# Fitting an antibody Fv to a DUF2158 domain-containing protein

A surface that mixes aromatic rings with charges of both signs poses a double problem. A binder must cover the rings with nonpolar groups, yet any charge it buries along the way needs a partner to make up for lost water. The site considered here, on a DUF2158 domain-containing protein from Pseudomonadaceae, is such a surface.

Target sequence: MHRFVEEKMAKVAPVPCDFILGDTVTVTNGYAVEIQGKKILGFVREIDPEFRPEAFIYLDWDCYWFPVSADKLKLEGRDLTI

Starting antibody Fv: VH: QVQLQESGPGLVKPSETLSLTCTVSGGSVSDDDSLWGWIRQPPGKGLEWIGSIFDGEPTAYNPSLKSRVTISVDTSKNQFSLKMNSMTAADTAVYYCARRSGDIDGVKIPIYVPFFDYWGQGTLVTVSS VL: QSALTQPPSVSGAPGQRVAISCTGSSANIGYYSYVHWYQQLPRTAPKLLIYGNKRRPSGVPDRFSGSQSGTSASLVITGLQPEDEADYFCQSEDYGDFSLVFGTGTKVTVL

Here is the predicted structure of the unmutated complex.
């Protein structure tokens, strides 16, 4: 995970986005289950129009190399001290 | 050109552990953005994904097999391996190792698009007394 | 249903068009997943035919085409040739448990 975050993720979204690095979110997965307490680890570096351009947000879920779309997320909390 | 070759026993007794190895040539198990997987096919039936590994990341496993499967990588031998415990007759199948390349025809493929463009020839594993 | 649903068989005469459906769900094809297709000739390993819904690797004839809509995908073979007689499998990923799921397989018979 640490190597993937440093080498493959961007700290800022490649398109306008209401979420920022380190936000705590609830994600709705493919089974329509809401999973609470996930952190945004980063973003894809470039939008690939051929490969899921709407899914660009990385989470700390088990398969953290799979990005999701913002429409699957709800903000739980944001650390404003940083 | 990348080539994959499965090796291991063709006959396994019920309740014993299957151990298979995939030897990679013409490429490296450490190639950037490559995925490595195990897939099986019971005779005359469809394909079932067992698990896959992205270099340096945790292994993803088929949930129905996860409790008895381990996939590992040996970079010094350029190999990756499958262990499957508690074999039964239902596990009789052709076992394939496979790779997804980091790019195809000069187009970079994101790691989150998992498919397999290189396959070994397959090895039949029979579970019988 | 964990597998993608395909018809068990389709058939056509040489030169005809056949289509193979691949029906998934909102957890896979309908949840930003892509569909990939494999051709499996008798007693051989699967061969990648289509990836990312519609892309052909070099060496795959352009008479093979793929498409995706909603929770389903389709592989179309135009100008059917005798060598196209094979089993065909779709494959996607599931965003509920991150498993890779294959279709049930379709045998194409050339009449």
């Amino acid at each position: 995970m640490h190597r993937f975050v440093e080498e493959k993720m961007a700290k800022v979204a490649p398109v306008p986005c209401d979420f920022i690095l380190g936000d705590t979110v609830t994600v709705t997965n493919g089974y329509a289950v809401e999973i609470q307490g996930k952190k945004i680890l980063g973003f894809v570096r470039e939008i690939d129009p051929e490969f899921r351009p709407e899914a660009f947000i990385y989470l700390d879920w088990d398969c953290y190399w799979f990005p999701v779309s913002a429409d699957k997320l709800k903000l739980e909390g944001r650390d404003l001290t940083i | 050109q990348v080539q994959l070759q499965e090796s291991g026993p063709g006959l396994v007794k019920p309740s014993e552990t299957l151990s298979l190895t995939c030897t990679v040539s013409g490429g490296s198990v450490s190639d950037d953005d490559s995925l490595w997987g195990w897939i099986r096919q019971p005779p005359g039936k469809g394909l079932e994904w067992i698990g896959s590994i992205f270099d340096g990341e945790p292994t993803a496993y088929n949930p129905s097999l996860k409790s008895r499967v381990t996939i590992s990588v040996d970079t010094s031998k350029n190999q990756f391996s499958l262990k499957m415990n508690s074999m039964t007759a239902a596990d009789t199948a052709v076992y394939y190792c496979a790779r997804r390349s980091g790019d195809i025809d000069g187009v970079k493929i994101p790691i989150y698009v998992p498919f397999f463009d290189y396959w070994g020839q397959g090895t039949l594993v029979t579970v019988s007394s | 249903q964990s597998a993608l649903t395909q018809p068990p068989s389709v058939s056509g005469a040489p030169g005809q068009r056949v289509a193979i459906s691949c029906t998934g769900s909102s957890a896979n094809i309908g949840y930003y997943s892509y569909v990939h297709w494999y051709q499996q000739l008798p007693r051989t390993a699967p061969k990648l035919l289509i990836y990312g819904n519609k892309r052909r690797p070099s060496g795959v004839p352009d008479r093979f085409s793929g498409s995706q809509s909603g929770t389903s995908a389709s592989l179309v073979i135009t100008g059917l040739q005798p060598e196209d007689e094979a089993d065909y499998f779709c494959q996607s990923e599931d965003y509920g448990d991150f498993s890779l799921v294959f279709g049930t397989g379709t045998k194409v018979t050339v009449l």

HC and LC mark the binder's heavy and light chains, and numbering is sequential along each chain. All structures and changes in binding described here come from computation, and none has been measured.

Most of the site lies in loops, which present target F51, W61, Y64, W65 and F66 alongside the charged D48, E50 and R52. A helix adds target R3, F4 and K8. Initially, CDR-H1 and CDR-H2 reach this helix, CDR-H3 covers target F51 and F66, and the LC loops meet target E50 to R52 and the stretch around G30. Each mutant is made from, and compared with, the best design so far, called the working design.

## 1. HC E57R and HC P58F

These CDR-H2 swaps are together predicted to be harmless. HC E57 only grazes target M1 and Y64, whereas the arginine pairs with target E7 but also lies against the like-charged R3. At HC 58, proline's contact with target Y64 and W65 gives way to phenylalanine's with F4. Salt bridges shift elsewhere too, and gains and losses may cancel. The starting sequence remains the working design.

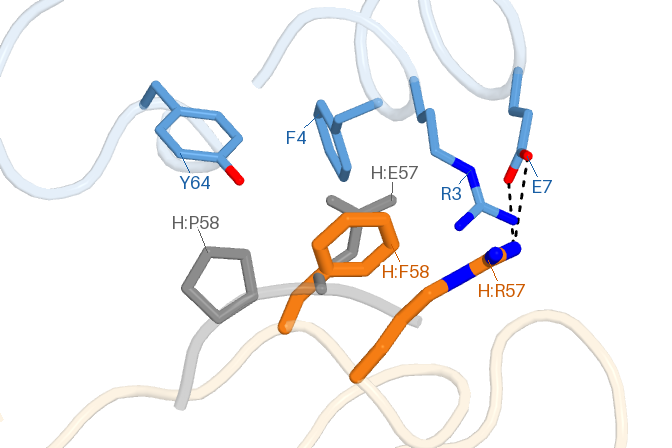
HC E57R and P58F near target R3, F4, E7 and Y64, with the old binder overlaid on the new pose, old side chains gray, new ones orange and target residues blue. These views use one predicted model apiece and draw its polar contacts as dashes; the description keeps to bonds found in a majority of the models.

## 2. LC R55K

Shortening this CDR-L2 side chain is predicted to be neutral. Lysine preserves arginine's salt bridge to target E50 and also touches F51, while HC D32 loses its pairing with target K8. Either cation appears to serve here, and arginine stays.

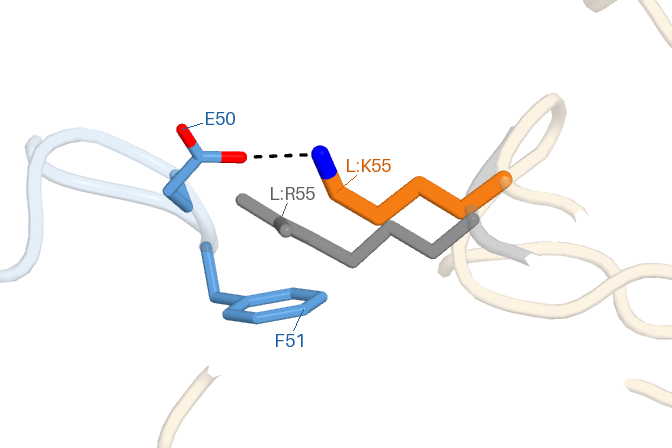
LC R55K beside target E50 and F51.

## 3. HC E57L

The prediction for HC E57L is that it is harmless. Leucine rests against target Y64 and W65, where glutamate made little contact. A hydrocarbon suits those rings, but LC Y95 loses its hold on target R52, perhaps offsetting the gain. The swap is not kept.

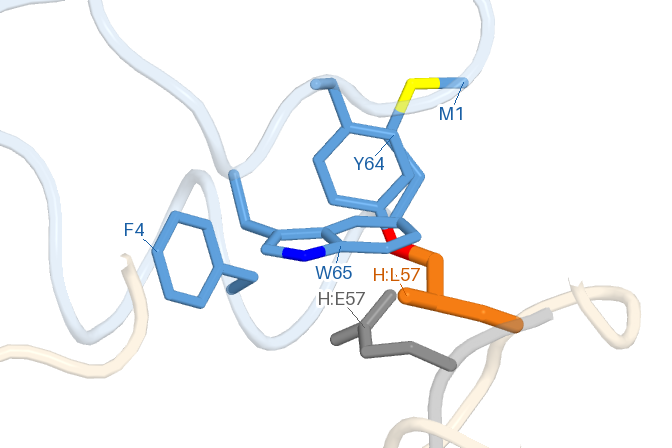
HC E57L with target M1, F4, Y64 and W65.

## 4. HC I111R

This CDR-H3 swap is predicted to be harmful. Both isoleucine and arginine contact target F4, but arginine brings a positive charge to a helix already bearing R3 and K8, which plausibly explains the cost. The salt bridge from HC D55 to target R3 disappears, as does the contact of HC P114 with target F66. Isoleucine stays.

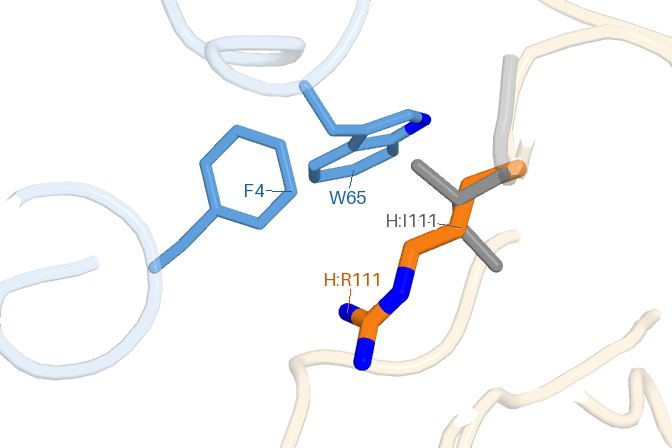
HC I111R with target F4 and W65.

## 5. HC V107R and HC Y112A

Together, these CDR-H3 swaps are predicted to be helpful. HC V107 has no lasting contact with the target, whereas the longer arginine forms a salt bridge with target D48 and lies against F51. HC Y112 covers target R52, F66 and P67, of which alanine retains only F66.

Nearby, LC Y95 gains contact with target W61 and a hydrogen bond to the P67 backbone, and LC Y32 gains a backbone hydrogen bond with target R52, although LC Y34 loses its bond to target E50. The new charge pair, the room freed by tyrosine, or both could be responsible, since neither swap is tested alone. Both enter the working design.

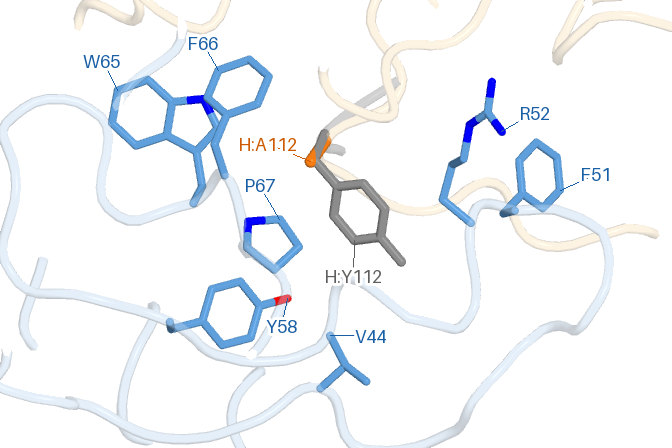
HC Y112A amid target V44, F51, R52, Y58, W65, F66 and P67.

## 6. HC I111M and HC A112Q

This pair, also in CDR-H3, is predicted to be harmless. HC I111 now touches target F4, K8 and W65, but methionine settles against none of them. Glutamine at HC 112 meets target P67 instead of F66, and LC Y95 loses its bond to the P67 backbone. The contacts do not explain why these losses are tolerated. Neither swap is retained.

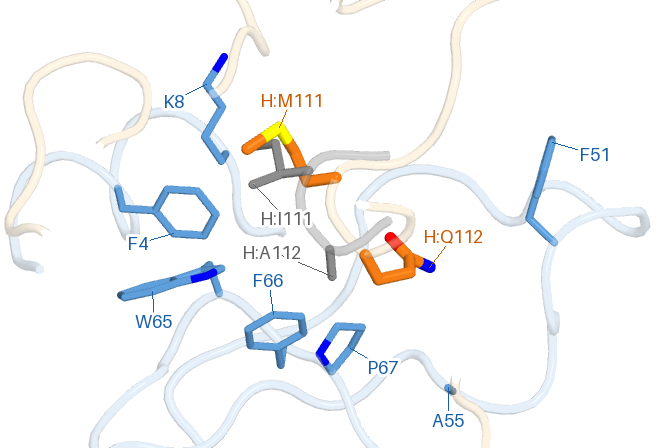
HC I111M and A112Q with target F4, K8, F51, A55, W65, F66 and P67.

## 7. HC F54L and LC Y95R

Replacing these aromatics in CDR-H2 and CDR-L3 is predicted to be neutral. HC 54 moves from target F4 to W65, still a nonpolar pairing. Arginine at LC 95 gives up tyrosine's contacts with target W61, P67 and V68, but keeps F66 and the hydrogen bond to G30. That bond joins main chain to main chain, which may help explain the tolerance. The working design is unchanged.

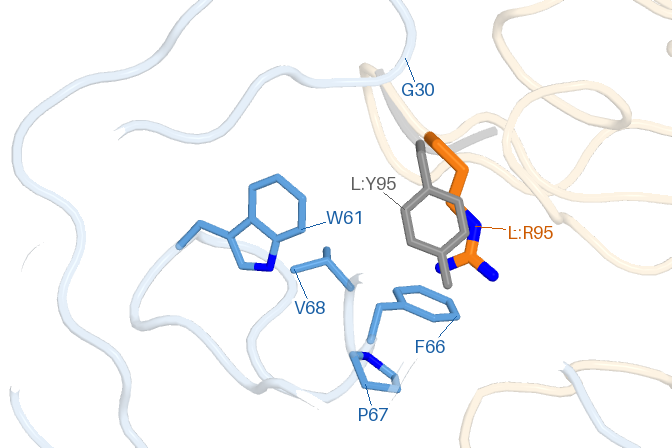
LC Y95R with target G30, W61, F66, P67 and V68.

## 8. HC D33G and LC Y34F

These swaps in CDR-H1 and CDR-L1 are jointly predicted to be harmless. Glycine abolishes the salt bridge from HC 33 to target K8. Phenylalanine lacks the hydrogen bonds that LC Y34 makes to the backbone of target F51 and R52, yet still lies against both residues. Such polar links may contribute little, or new contacts with target W65 and A55 may compensate. Both swaps are set aside.

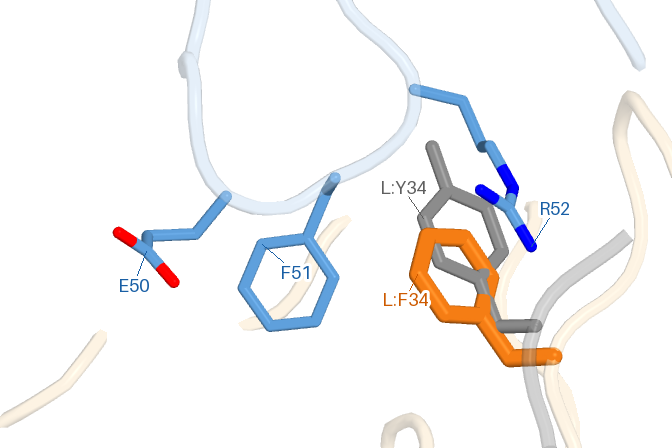
LC Y34F beside target E50, F51 and R52.

## 9. LC R55Y

Tyrosine at this position is predicted to be harmless. It replaces the salt bridge to target E50 with a hydrogen bond and adds contact with F51, while HC R107 loses its pairing with target D48. A positive charge thus seems optional at LC 55, though arginine remains.

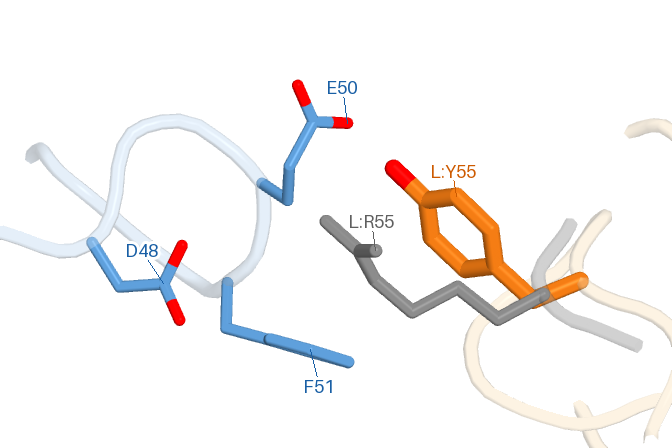
LC R55Y with target D48, E50 and F51.

## 10. HC I111P

A neutral result is predicted for proline at HC 111. It keeps isoleucine's contact with target F4 but no longer reaches K8 or W65, and HC D55 picks up a salt bridge to target K8. Taken with the methionine and arginine mutants, this suggests that avoiding positive charge matters more here than exact shape. Proline is not adopted.

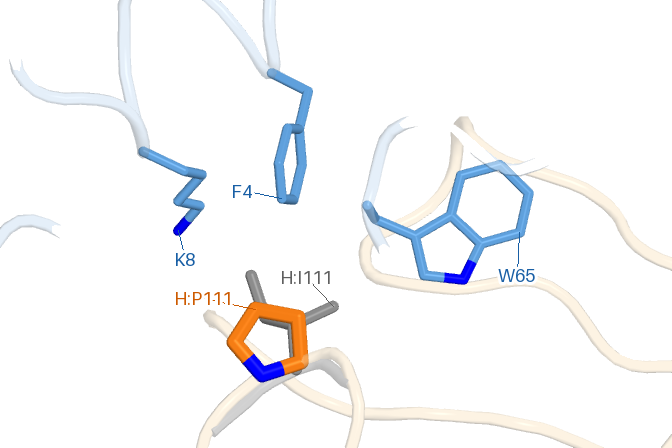
HC I111P with target F4, K8 and W65.

## 11. LC Y34K

This CDR-L1 swap is predicted to be harmless. Lysine loses tyrosine's hydrogen bonds to the target backbone but still runs along target F51 and R52, while several CDR-H3 contacts lapse. As with phenylalanine, covering these residues may be enough. Tyrosine stays.

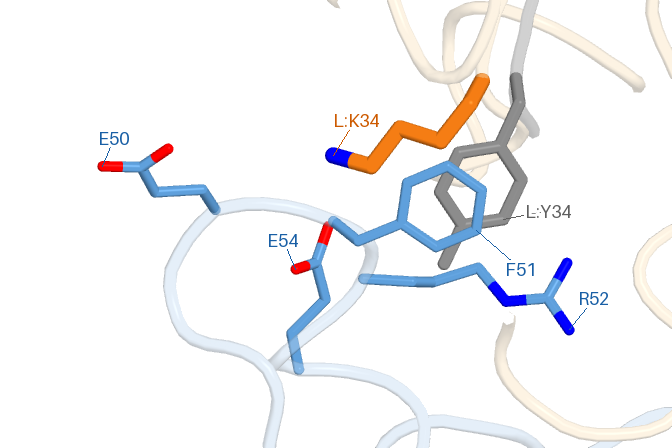
LC Y34K with target E50, F51, R52 and E54.

## 12. HC P58F and LC R55I

In combination, these swaps are predicted to be neutral. HC P58 now only brushes target W65, whereas phenylalanine rests against Y64. Isoleucine at LC 55 cannot form a salt bridge but touches target E50 and F51. Every residue tried there contacts E50, so occupying the space may matter more than charge. Neither swap is carried forward.

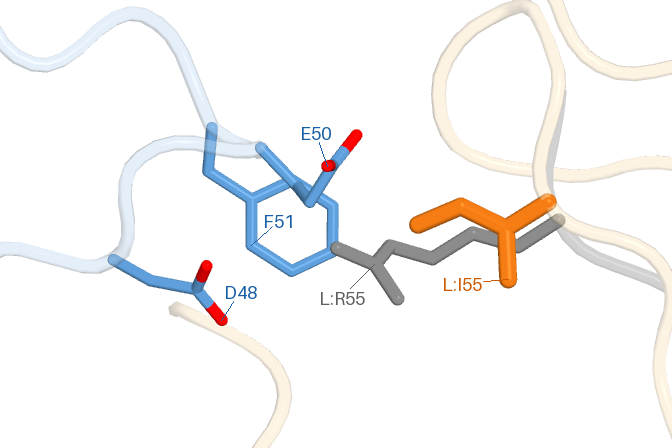
LC R55I with target D48, E50 and F51.

## 13. HC P58A and HC R107H

This mutant is predicted to be harmless. Alanine at HC 58 sits against target W65 more definitely than proline does. Histidine at HC 107 turns the salt bridge with target D48 into a hydrogen bond and maintains contact with F51. A polar side chain that reaches both may therefore suffice, although the accompanying swap clouds the inference. The working design stands.

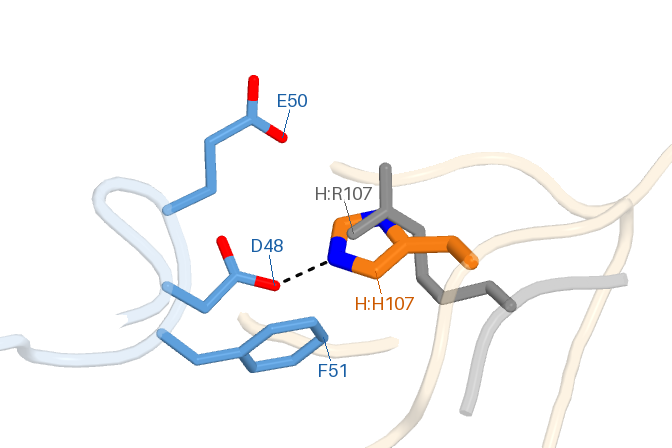
HC R107H with target D48, E50 and F51.

## 14. LC D94S

Serine at this CDR-L3 position is predicted to be harmless. Aspartate lies against target Y31 and hydrogen-bonds to it, while the shorter serine hardly reaches it. The interaction appears dispensable, but removing it brings no gain, so aspartate remains.

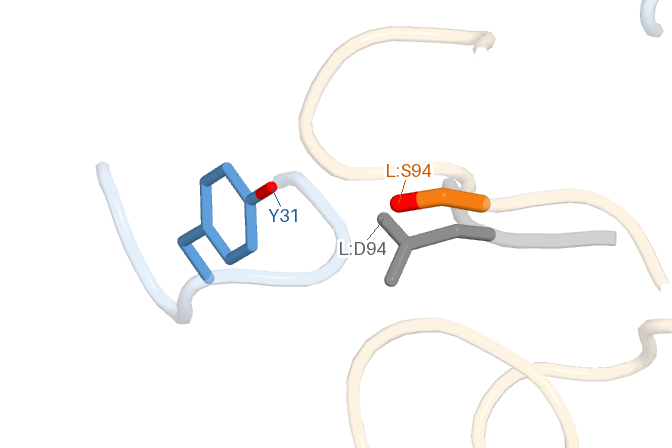
LC D94S beside target Y31.

## 15. LC E93F

This neighbouring swap is predicted to be helpful. LC E93 pairs with target R52 in the starting complex, but in the working design it merely skims F66. Phenylalanine settles against target C63 and F66, so the likely benefit is that an unpaired charge gives way to a ring on a nonpolar patch. Elsewhere, HC F54 gains target W65 and HC R107 pairs with target E50, while LC Y95 loses its bond to target P67. The swap joins the working design.

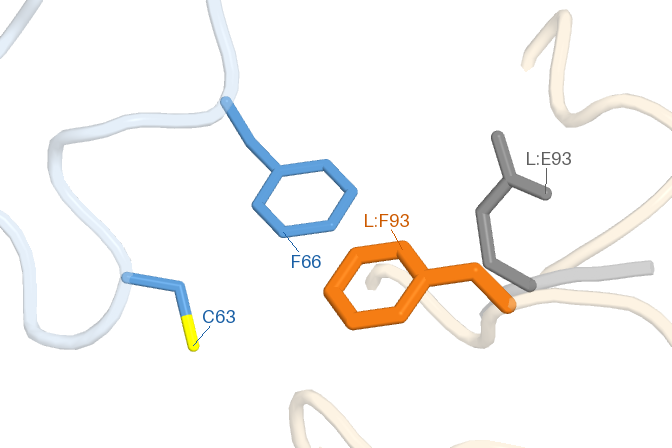
LC E93F with target C63 and F66.

## 16. LC Y32G

Removing this CDR-L1 side chain is predicted to be helpful. Tyrosine's contacts with target R52 and K72 vanish, but the backbone hydrogen bond with R52 survives. New hydrogen bonds involving backbone atoms join LC Y31 to target R52, LC Y34 to target E50, and HC D55 to target R3. Glycine's small size and flexibility may let the loop seat more closely. The swap is kept.

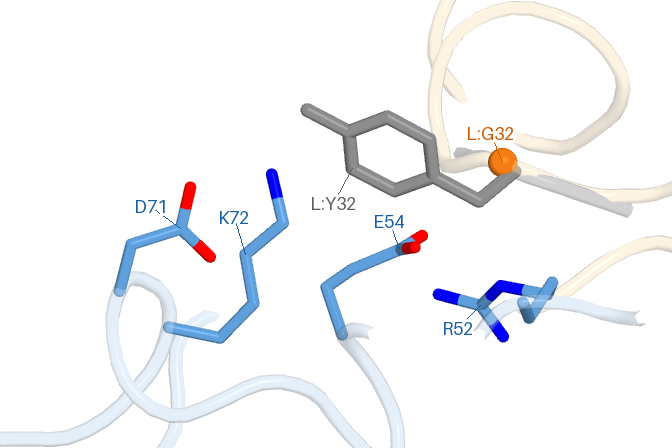
LC Y32G with target R52, E54, D71 and K72.

## What the predictions favor at this site

The best design carries HC V107R, HC Y112A, LC E93F and LC Y32G. It is predicted to bind far better than the starting Fv, with a confidently modelled interface.

Final sequence: VH: QVQLQESGPGLVKPSETLSLTCTVSGGSVSDDDSLWGWIRQPPGKGLEWIGSIFDGEPTAYNPSLKSRVTISVDTSKNQFSLKMNSMTAADTAVYYCARRSGDIDGRKIPIAVPFFDYWGQGTLVTVSS VL: QSALTQPPSVSGAPGQRVAISCTGSSANIGYGSYVHWYQQLPRTAPKLLIYGNKRRPSGVPDRFSGSQSGTSASLVITGLQPEDEADYFCQSFDYGDFSLVFGTGTKVTVL

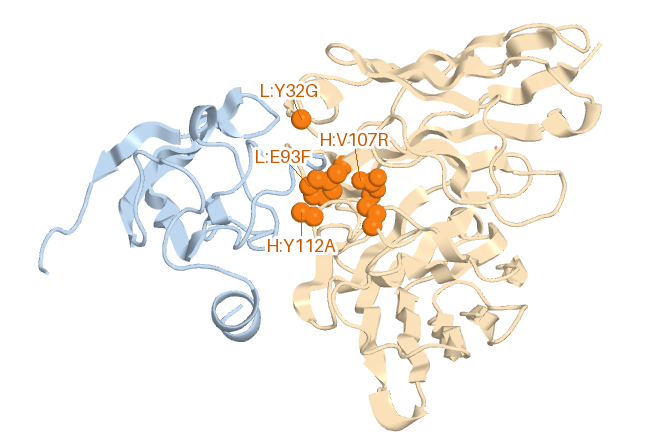
The whole final complex, with the target pale blue, the binder pale orange and side chains that differ from the start as orange spheres.

The predictions favor nonpolar cover for the target's rings. HC I109, P110 and V113 gather around target F51, while HC F54, A112 and P114 join LC F93 and Y95 at target F66. LC F98 covers target W61 and C63. An aromatic is preferred over glutamate at LC 93.

Near target D48 and E50, the favored design places arginine at HC 107, with histidine a plausible alternative, and pairs it with a small residue at HC 112. Around target R52, it relies on backbone hydrogen bonds, with glycine preferred to tyrosine at LC 32. LC 34 and LC 55 accept varied side chains, and HC D32, D33 and D55 complement the basic helix, though individual salt bridges there seem expendable.

The clearest thing to avoid is arginine at HC 111, where the predictions favor an uncharged, nonpolar side chain facing target F4. Unpaired charge beside target F66 also appears unfavorable, and added bulk should not be assumed to improve the fit.